Nanobody edits against a DUF3553 domain

A methionine on a short helix sat in the middle of the site, with a strand on one side and a loop bearing a lysine and a phenylalanine nearby. The target was a DUF3553 domain-containing protein from Terriglobia, possibly one domain of the full protein, and the binder was a 122-residue nanobody. Nothing was tested at the bench: all structures and changes in binding came from computation.

Target sequence: MATKQPYAPGAQVEHGKFGLGSVVTCTDEYIVIKFDDHGEKKFISSMALASLKKSDRTPPVEKRATRARKKVAAPPPAAPPTPASQT

Starting nanobody: QVQLVESGGGLVQAGGSLRLSCAASGRGSSIIIVGWFRQAPGKERDIVAAIDVDTGGTYYADSVKGRFTISRDNAKNTVYLQMNSLKPEDTAVYYCNAQYITGRGGYLGSSWGQGTQVTVSS

Structure prediction before any mutation:
Amino acid sequence: MATKQPYAPGAQVEHGKFGLGSVVTCTDEYIVIKFDDHGEKKFISSMALASLKKSDRTPPVEKRATRARKKVAAPPPAAPPTPASQT
Amino acid sequence: QVQLVESGGGLVQAGGSLRLSCAASGRGSSIIIVGWFRQAPGKERDIVAAIDVDTGGTYYADSVKGRFTISRDNAKNTVYLQMNSLKPEDTAVYYCNAQYITGRGGYLGSSWGQGTQVTVSS
Repeated sequence: MATKQPYAPGAQVEHGKFGLGSVVTCTDEYIVIKFDDHGEKKFISSMALASLKKSDRTPPVEKRATRARKKVAAPPPAAPPTPASQT
Repeated sequence: QVQLVESGGGLVQAGGSLRLSCAASGRGSSIIIVGWFRQAPGKERDIVAAIDVDTGGTYYADSVKGRFTISRDNAKNTVYLQMNSLKPEDTAVYYCNAQYITGRGGYLGSSWGQGTQVTVSS
């Protein structure tokens, strides 16, 4: 897949339905975004490009309730049957 | 839970046109994005185009820009892919995907259609 990843972890984005969010993970297959008011959402990366805009806002200060619970911080990179390929 | 039914595929000569439809049904869900993907034999499934059903924002793969147009009819829960100036390299099975709100806080649902064959002869 020749798609360049437009977002890195920590990038600030805006979604028309979910508002402002911070990118947690972006791979060729999926993008996980933590929205201020709607929690984490996992999108198929290529499709999400229709909805997302870059935001220049300052990243929000992480709330204590979302602080480092061990072993739960990572989005699931599990291999769902997606259209994206692996080598 | 969202069910998708593709239609509109077929055999067409190079330079011709086809319109694909992706009709959604189901309840208790809200679709937010619909995308068309395609998979040729021996290749991976690749994005063709996507549309945000609320804003109308679109994305197109470079290989189809200017030739394909994605559109929506929200009253019919249907998304269309108008394919013009078709080339033999567009031959593939075309699948639609919908991502939708499930009501379970952090999860988006995802559904694939069964696919529709498009064959472009030279």

Residues are numbered sequentially along each chain, not by an antibody scheme. Each round edited the reference, meaning the best design so far, and was compared with it.

Round 1. N97F, in CDR3, was predicted to weaken binding. Asn97 had packed against the target's Met47. The phenylalanine kept that contact and reached the target's Ile44 and Pro80, but the pose shifted and the binder's Gln99 came off target Phe43. The ring may have been too bulky to fit without displacing its neighbors. The starting design remained the reference.

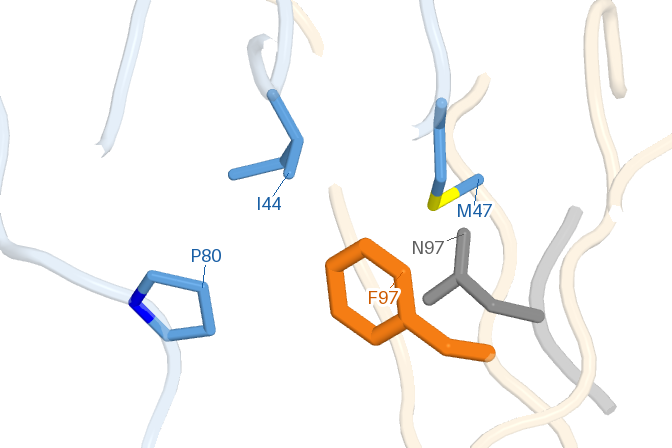
N97F beside target Ile44, Met47 and Pro80, with the old side chain in gray, the new one in orange and target residues in blue. These views use one predicted model apiece and draw its polar contacts as dashes; the discussion ignores those that don't recur across predictions.

Round 2. With I33V in CDR1, computed binding went up. Ile33 had touched the target's Phe43 and Met47, whereas valine, one carbon shorter, touched only Met47. A smaller branched hydrophobic group perhaps fitted more comfortably there, even with less contact. This design became the reference.

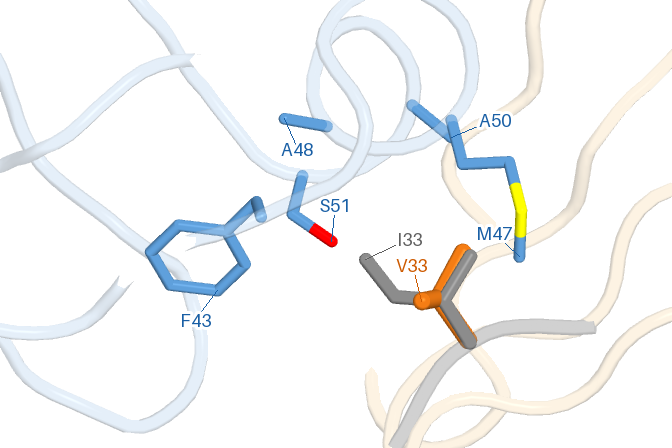
I33V with target Phe43, Met47 and Ser51.

Round 3. V33N was predicted to diminish binding. Asparagine traded the packing on target Met47 for a hydrogen bond to target Ser51. That bond apparently did not repay the loss of nonpolar contact and the cost of taking an amide out of water. Val33 stayed.

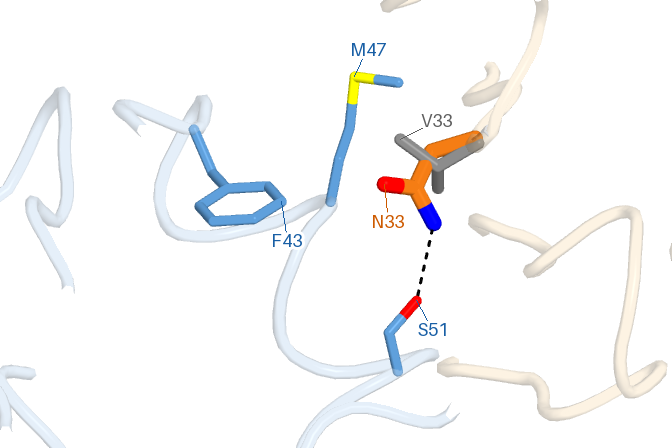
V33N near target Phe43, Met47 and Ser51, with the old binder laid onto the new pose.

Round 4. V53A + G106P was predicted to be neutral. Position 53, in CDR2, made no steady target contact in either form. In CDR3, the backbone hydrogen bond from Gly106 to target Lys41 gave way to proline packing on target Glu40, and the binder's Leu108 lost its contact with Lys41. Gains and losses may have cancelled, and neither edit was kept.

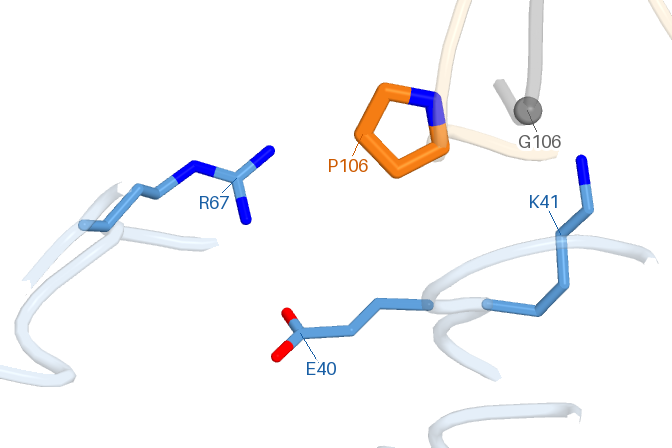
G106P near target Glu40 and Lys41, with the old binder laid onto the new pose.

Round 5. D54N + G109L was predicted to strengthen binding. Asp54 in CDR2 had formed a salt bridge with target Lys17, which the uncharged asparagine only grazed. Position 109 in CDR3 had no steady target contact before or after. Elsewhere in the binder, Ile101 eased off Lys17, and Gln99 gained a hydrogen bond to the backbone of target Lys42. A better seating of CDR3 along the strand could explain the gain, but neither edit could be credited alone. Both entered the reference.

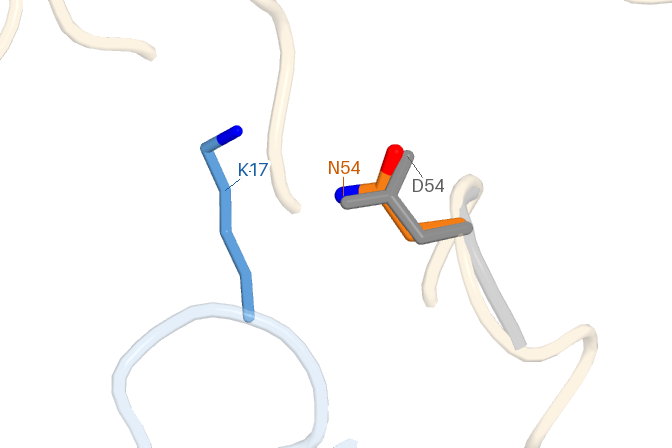
D54N and target Lys17, with the old binder laid onto the new pose.

Round 6. Computed binding fell sharply with Q99V. Gln99, in CDR3, had hydrogen-bonded to the target backbone at Lys42 and Ile44 while packing on Phe43 and Ile44. Valine, short and nonpolar, only packed on target Met47. The strand's backbone groups presumably needed the amide as a partner, and Gln99 was retained.

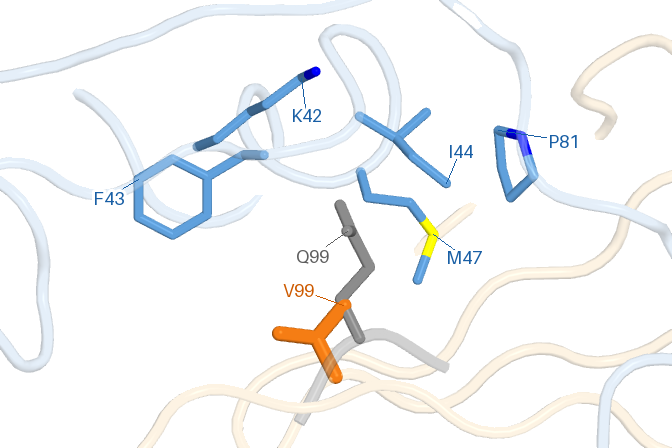
Q99V with target Lys42, Phe43, Ile44 and Met47.

Round 7. S30T, in CDR1, left computed binding about the same. Serine had made no steady target contact, and threonine merely brushed target Lys17. An extra methyl at the rim seemed to matter little, and the edit was not kept.

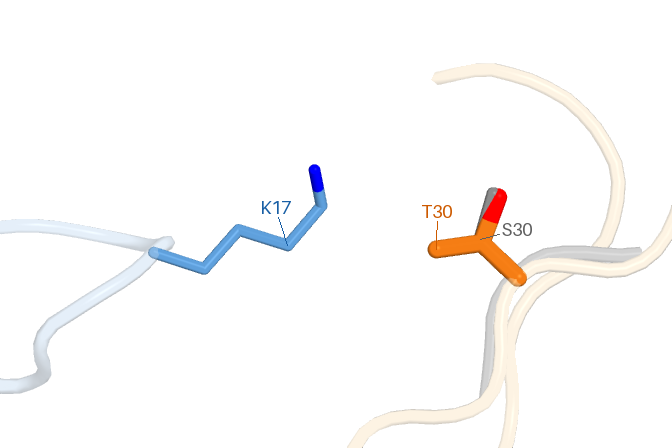
S30T near target Lys17.

Round 8. L108Q was predicted to be strongly deleterious. Leu108, in CDR3, had packed on target Lys41 and Phe43, but glutamine held no steady contact and the pose moved. The binder's Tyr107 and Leu109 settled on target Phe43 and Ile44, respectively, while its Ala50 and Asn97 left Met47 and its Gln99 lost the bond to the Lys42 backbone. The leucine probably served as a hydrophobic anchor for the loop, and it stayed.

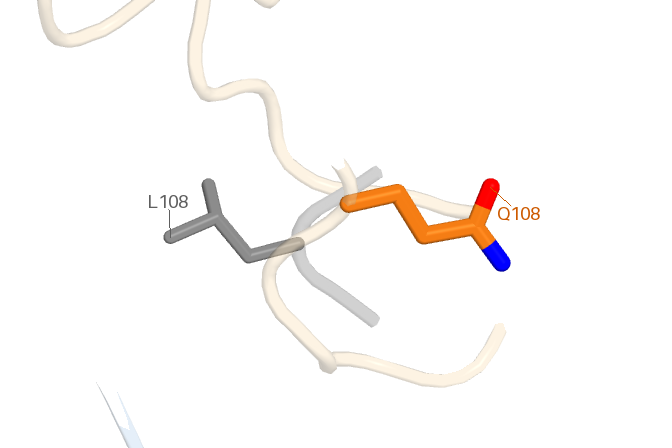
L108Q, with the old binder laid onto the new pose and no target residue close enough to be drawn.

Round 9. V53A + N54T + I101L was predicted to boost binding. Position 53 again made no steady contact. Thr54 packed on target Gly16, where asparagine had only skimmed Lys17. In CDR3, Leu101 rested on target Phe18, where isoleucine had lightly touched Lys17 and Phe18. A closer fit to this loop was a plausible cause, though the share of each edit was unknown. All three went into the reference.

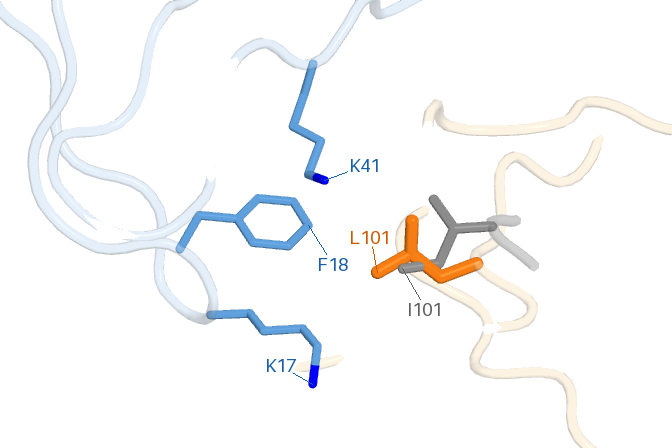
I101L with target Lys17, Phe18 and Lys41.

Round 10. T54D made little difference to computed binding. Aspartate gave up threonine's packing on target Gly16 and lay only loosely against Gly16 and Lys17, without restoring the earlier salt bridge. This suggested that the identity of residue 54 was not the main source of the gains in rounds 5 and 9. Thr54 remained.

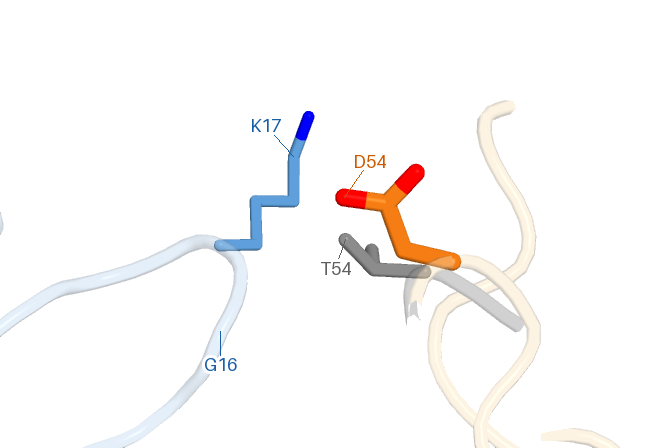
T54D beside target Gly16 and Lys17.

Round 11. D52N + S110M was predicted to weaken binding greatly. Asp52 in CDR2 had packed against and hydrogen-bonded to target Ser51, while Ser110 in CDR3 had just brushed target Ile44. The edited nanobody could not be placed on the target with confidence, so its contacts offered no explanation. Either the lost carboxylate or the added bulk might have been responsible, and both edits were discarded.

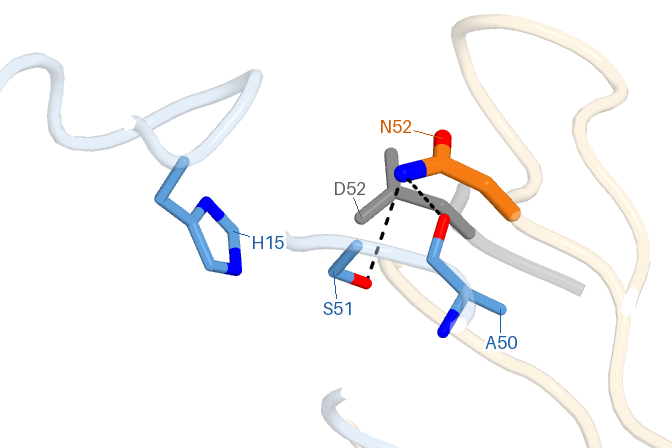
D52N with target His15, Ala50 and Ser51.

Round 12. For V33I + Y59G, computed binding went down steeply. Ile33 added contacts with target Phe43 and Ser51 to the one with Met47. In CDR2, Tyr59 had covered target Leu49 and Ala50, whereas glycine scarcely reached Ala50. Isoleucine had already fared worse than valine in round 2, and uncovering the helix probably added to the cost. The reference was unchanged.

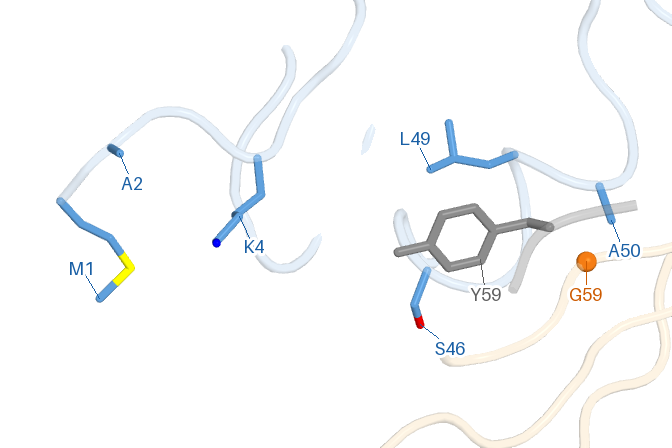
Y59G near target Ser46, Leu49 and Ala50.

Round 13. I32Y + Y107V + L108D was predicted to diminish binding markedly. In CDR1, Ile32 had packed on target Lys17 and Phe18, but tyrosine lay on His15 and Phe43 instead. Val107 grazed target Lys42 and Phe43, where tyrosine had made no steady contact, and Asp108 lost the leucine's packing on Lys41 and Phe43. The backbone bond to target Lys41 passed from the binder's Gly106 to Gly105, and its Gln99 lost both Phe43 and the bond to Lys42. The damage at 108 echoed round 8, although the other edits may have contributed. None was kept.

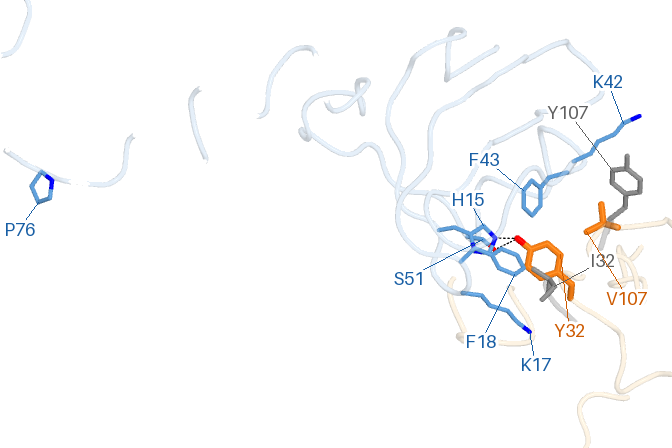
I32Y and Y107V with target His15, Lys17, Phe18, Lys42 and Phe43.

Round 14. G57M + Q99N was predicted to be highly deleterious. Met57 in CDR2 packed on target Ala50 and Lys53, where glycine had hardly met Ala50, and the binder's framework Ile47 gained contact with target Met47. Asn99 kept the bond to the target's Ile44 backbone but lost the one to Lys42, along with the packing on Phe43 and Ile44. Taken with round 6, this suggested that glutamine's length mattered as well as its amide, though Met57 was not tried alone. Both edits were dropped.

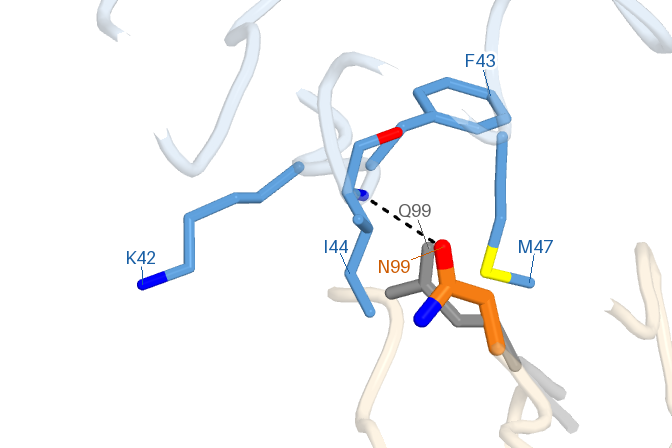
Q99N with target Lys42, Phe43, Ile44 and Met47.

Round 15. L101Q was predicted to be neutral. Glutamine preserved the packing on target Phe18 and added a hydrogen bond to Lys17, and the binder's Leu108 also reached Phe18. The new bond may only have offset the weaker hydrophobic character. Leu101 stayed.

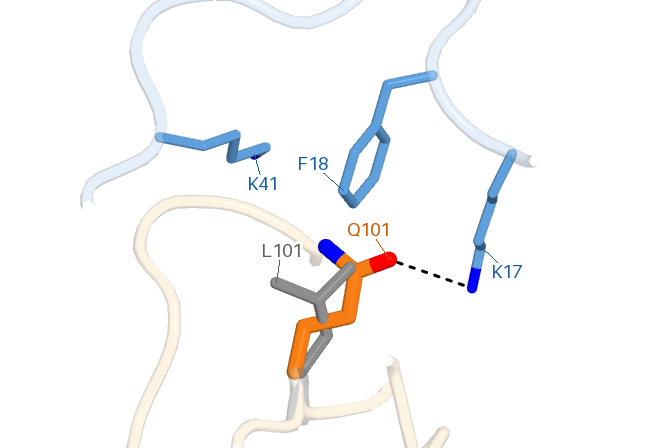
L101Q with target Lys17, Phe18 and Lys41.

Round 16. Computed binding held roughly steady with Y59V. Valine packed on target Leu49 and Ala50, as tyrosine had. This patch evidently accepted nonpolar cover without an aromatic ring or a hydroxyl. The reference kept Tyr59.

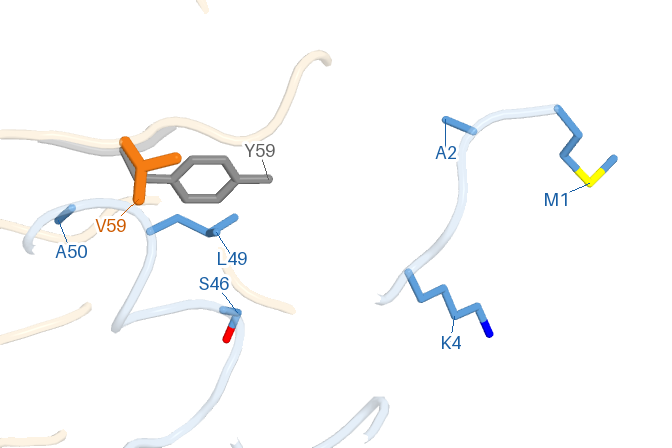
Y59V near target Ser46, Leu49 and Ala50.

Round 17. G105F, in CDR3, was predicted to leave binding essentially unchanged. Neither residue made steady contact with the target, so the ring apparently had nothing there to pack against. It was not carried forward.

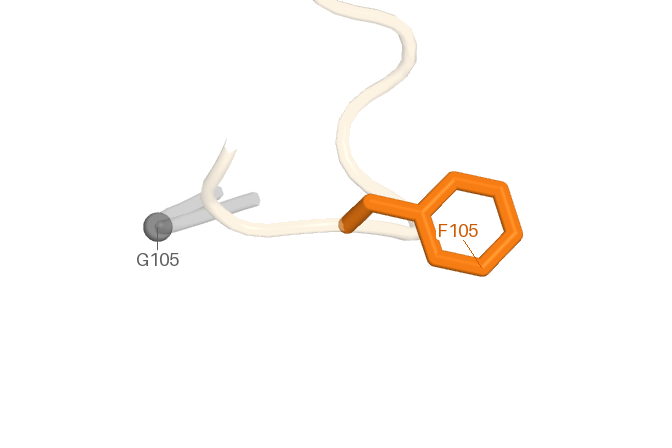
G105F, with the old binder laid onto the new pose and no target residue near enough to be drawn.

The best design was the reference from round 9, which differed from the start by I33V + V53A + D54T + I101L + G109L. It was predicted to bind far more strongly than the starting nanobody, and its interface was modelled with confidence.

Final nanobody: QVQLVESGGGLVQAGGSLRLSCAASGRGSSIIVVGWFRQAPGKERDIVAAIDATTGGTYYADSVKGRFTISRDNAKNTVYLQMNSLKPEDTAVYYCNAQYLTGRGGYLLSSWGQGTQVTVSS

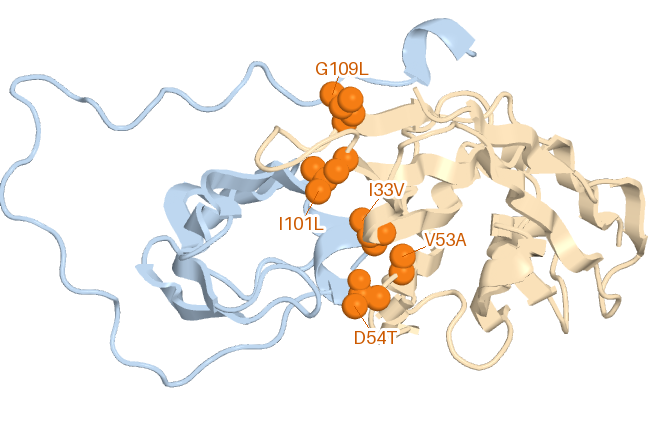
The whole final complex, with the target in pale blue, the binder in pale orange and side chains that differ from the start as orange spheres.

Along the target's Lys41 to Ile44 strand, the predictions favored a glutamine at binder position 99, long enough to bond to the backbone and pack on Phe43, together with a hydrophobic leucine at 108. Around target Met47 they favored compact side chains, with valine at 33 and asparagine at 97, alongside the binder's unvaried Phe37 and Ala50. Further along the helix, the best design kept Asp52 against target Ser51 and nonpolar cover from position 59 over Leu49 and Ala50, where valine served as well as tyrosine.

The target's Gly16 to Phe18 loop, against which binder Ile32 packed, appeared more forgiving: it accepted threonine or aspartate at 54 and leucine or glutamine at 101, and a salt bridge to Lys17 was not required. The predictions argued against shortening residue 99, making 108 or 33 polar, and crowding Met47 with larger side chains. Designs carrying D52N or Y59G also fared poorly, though neither edit was tried alone.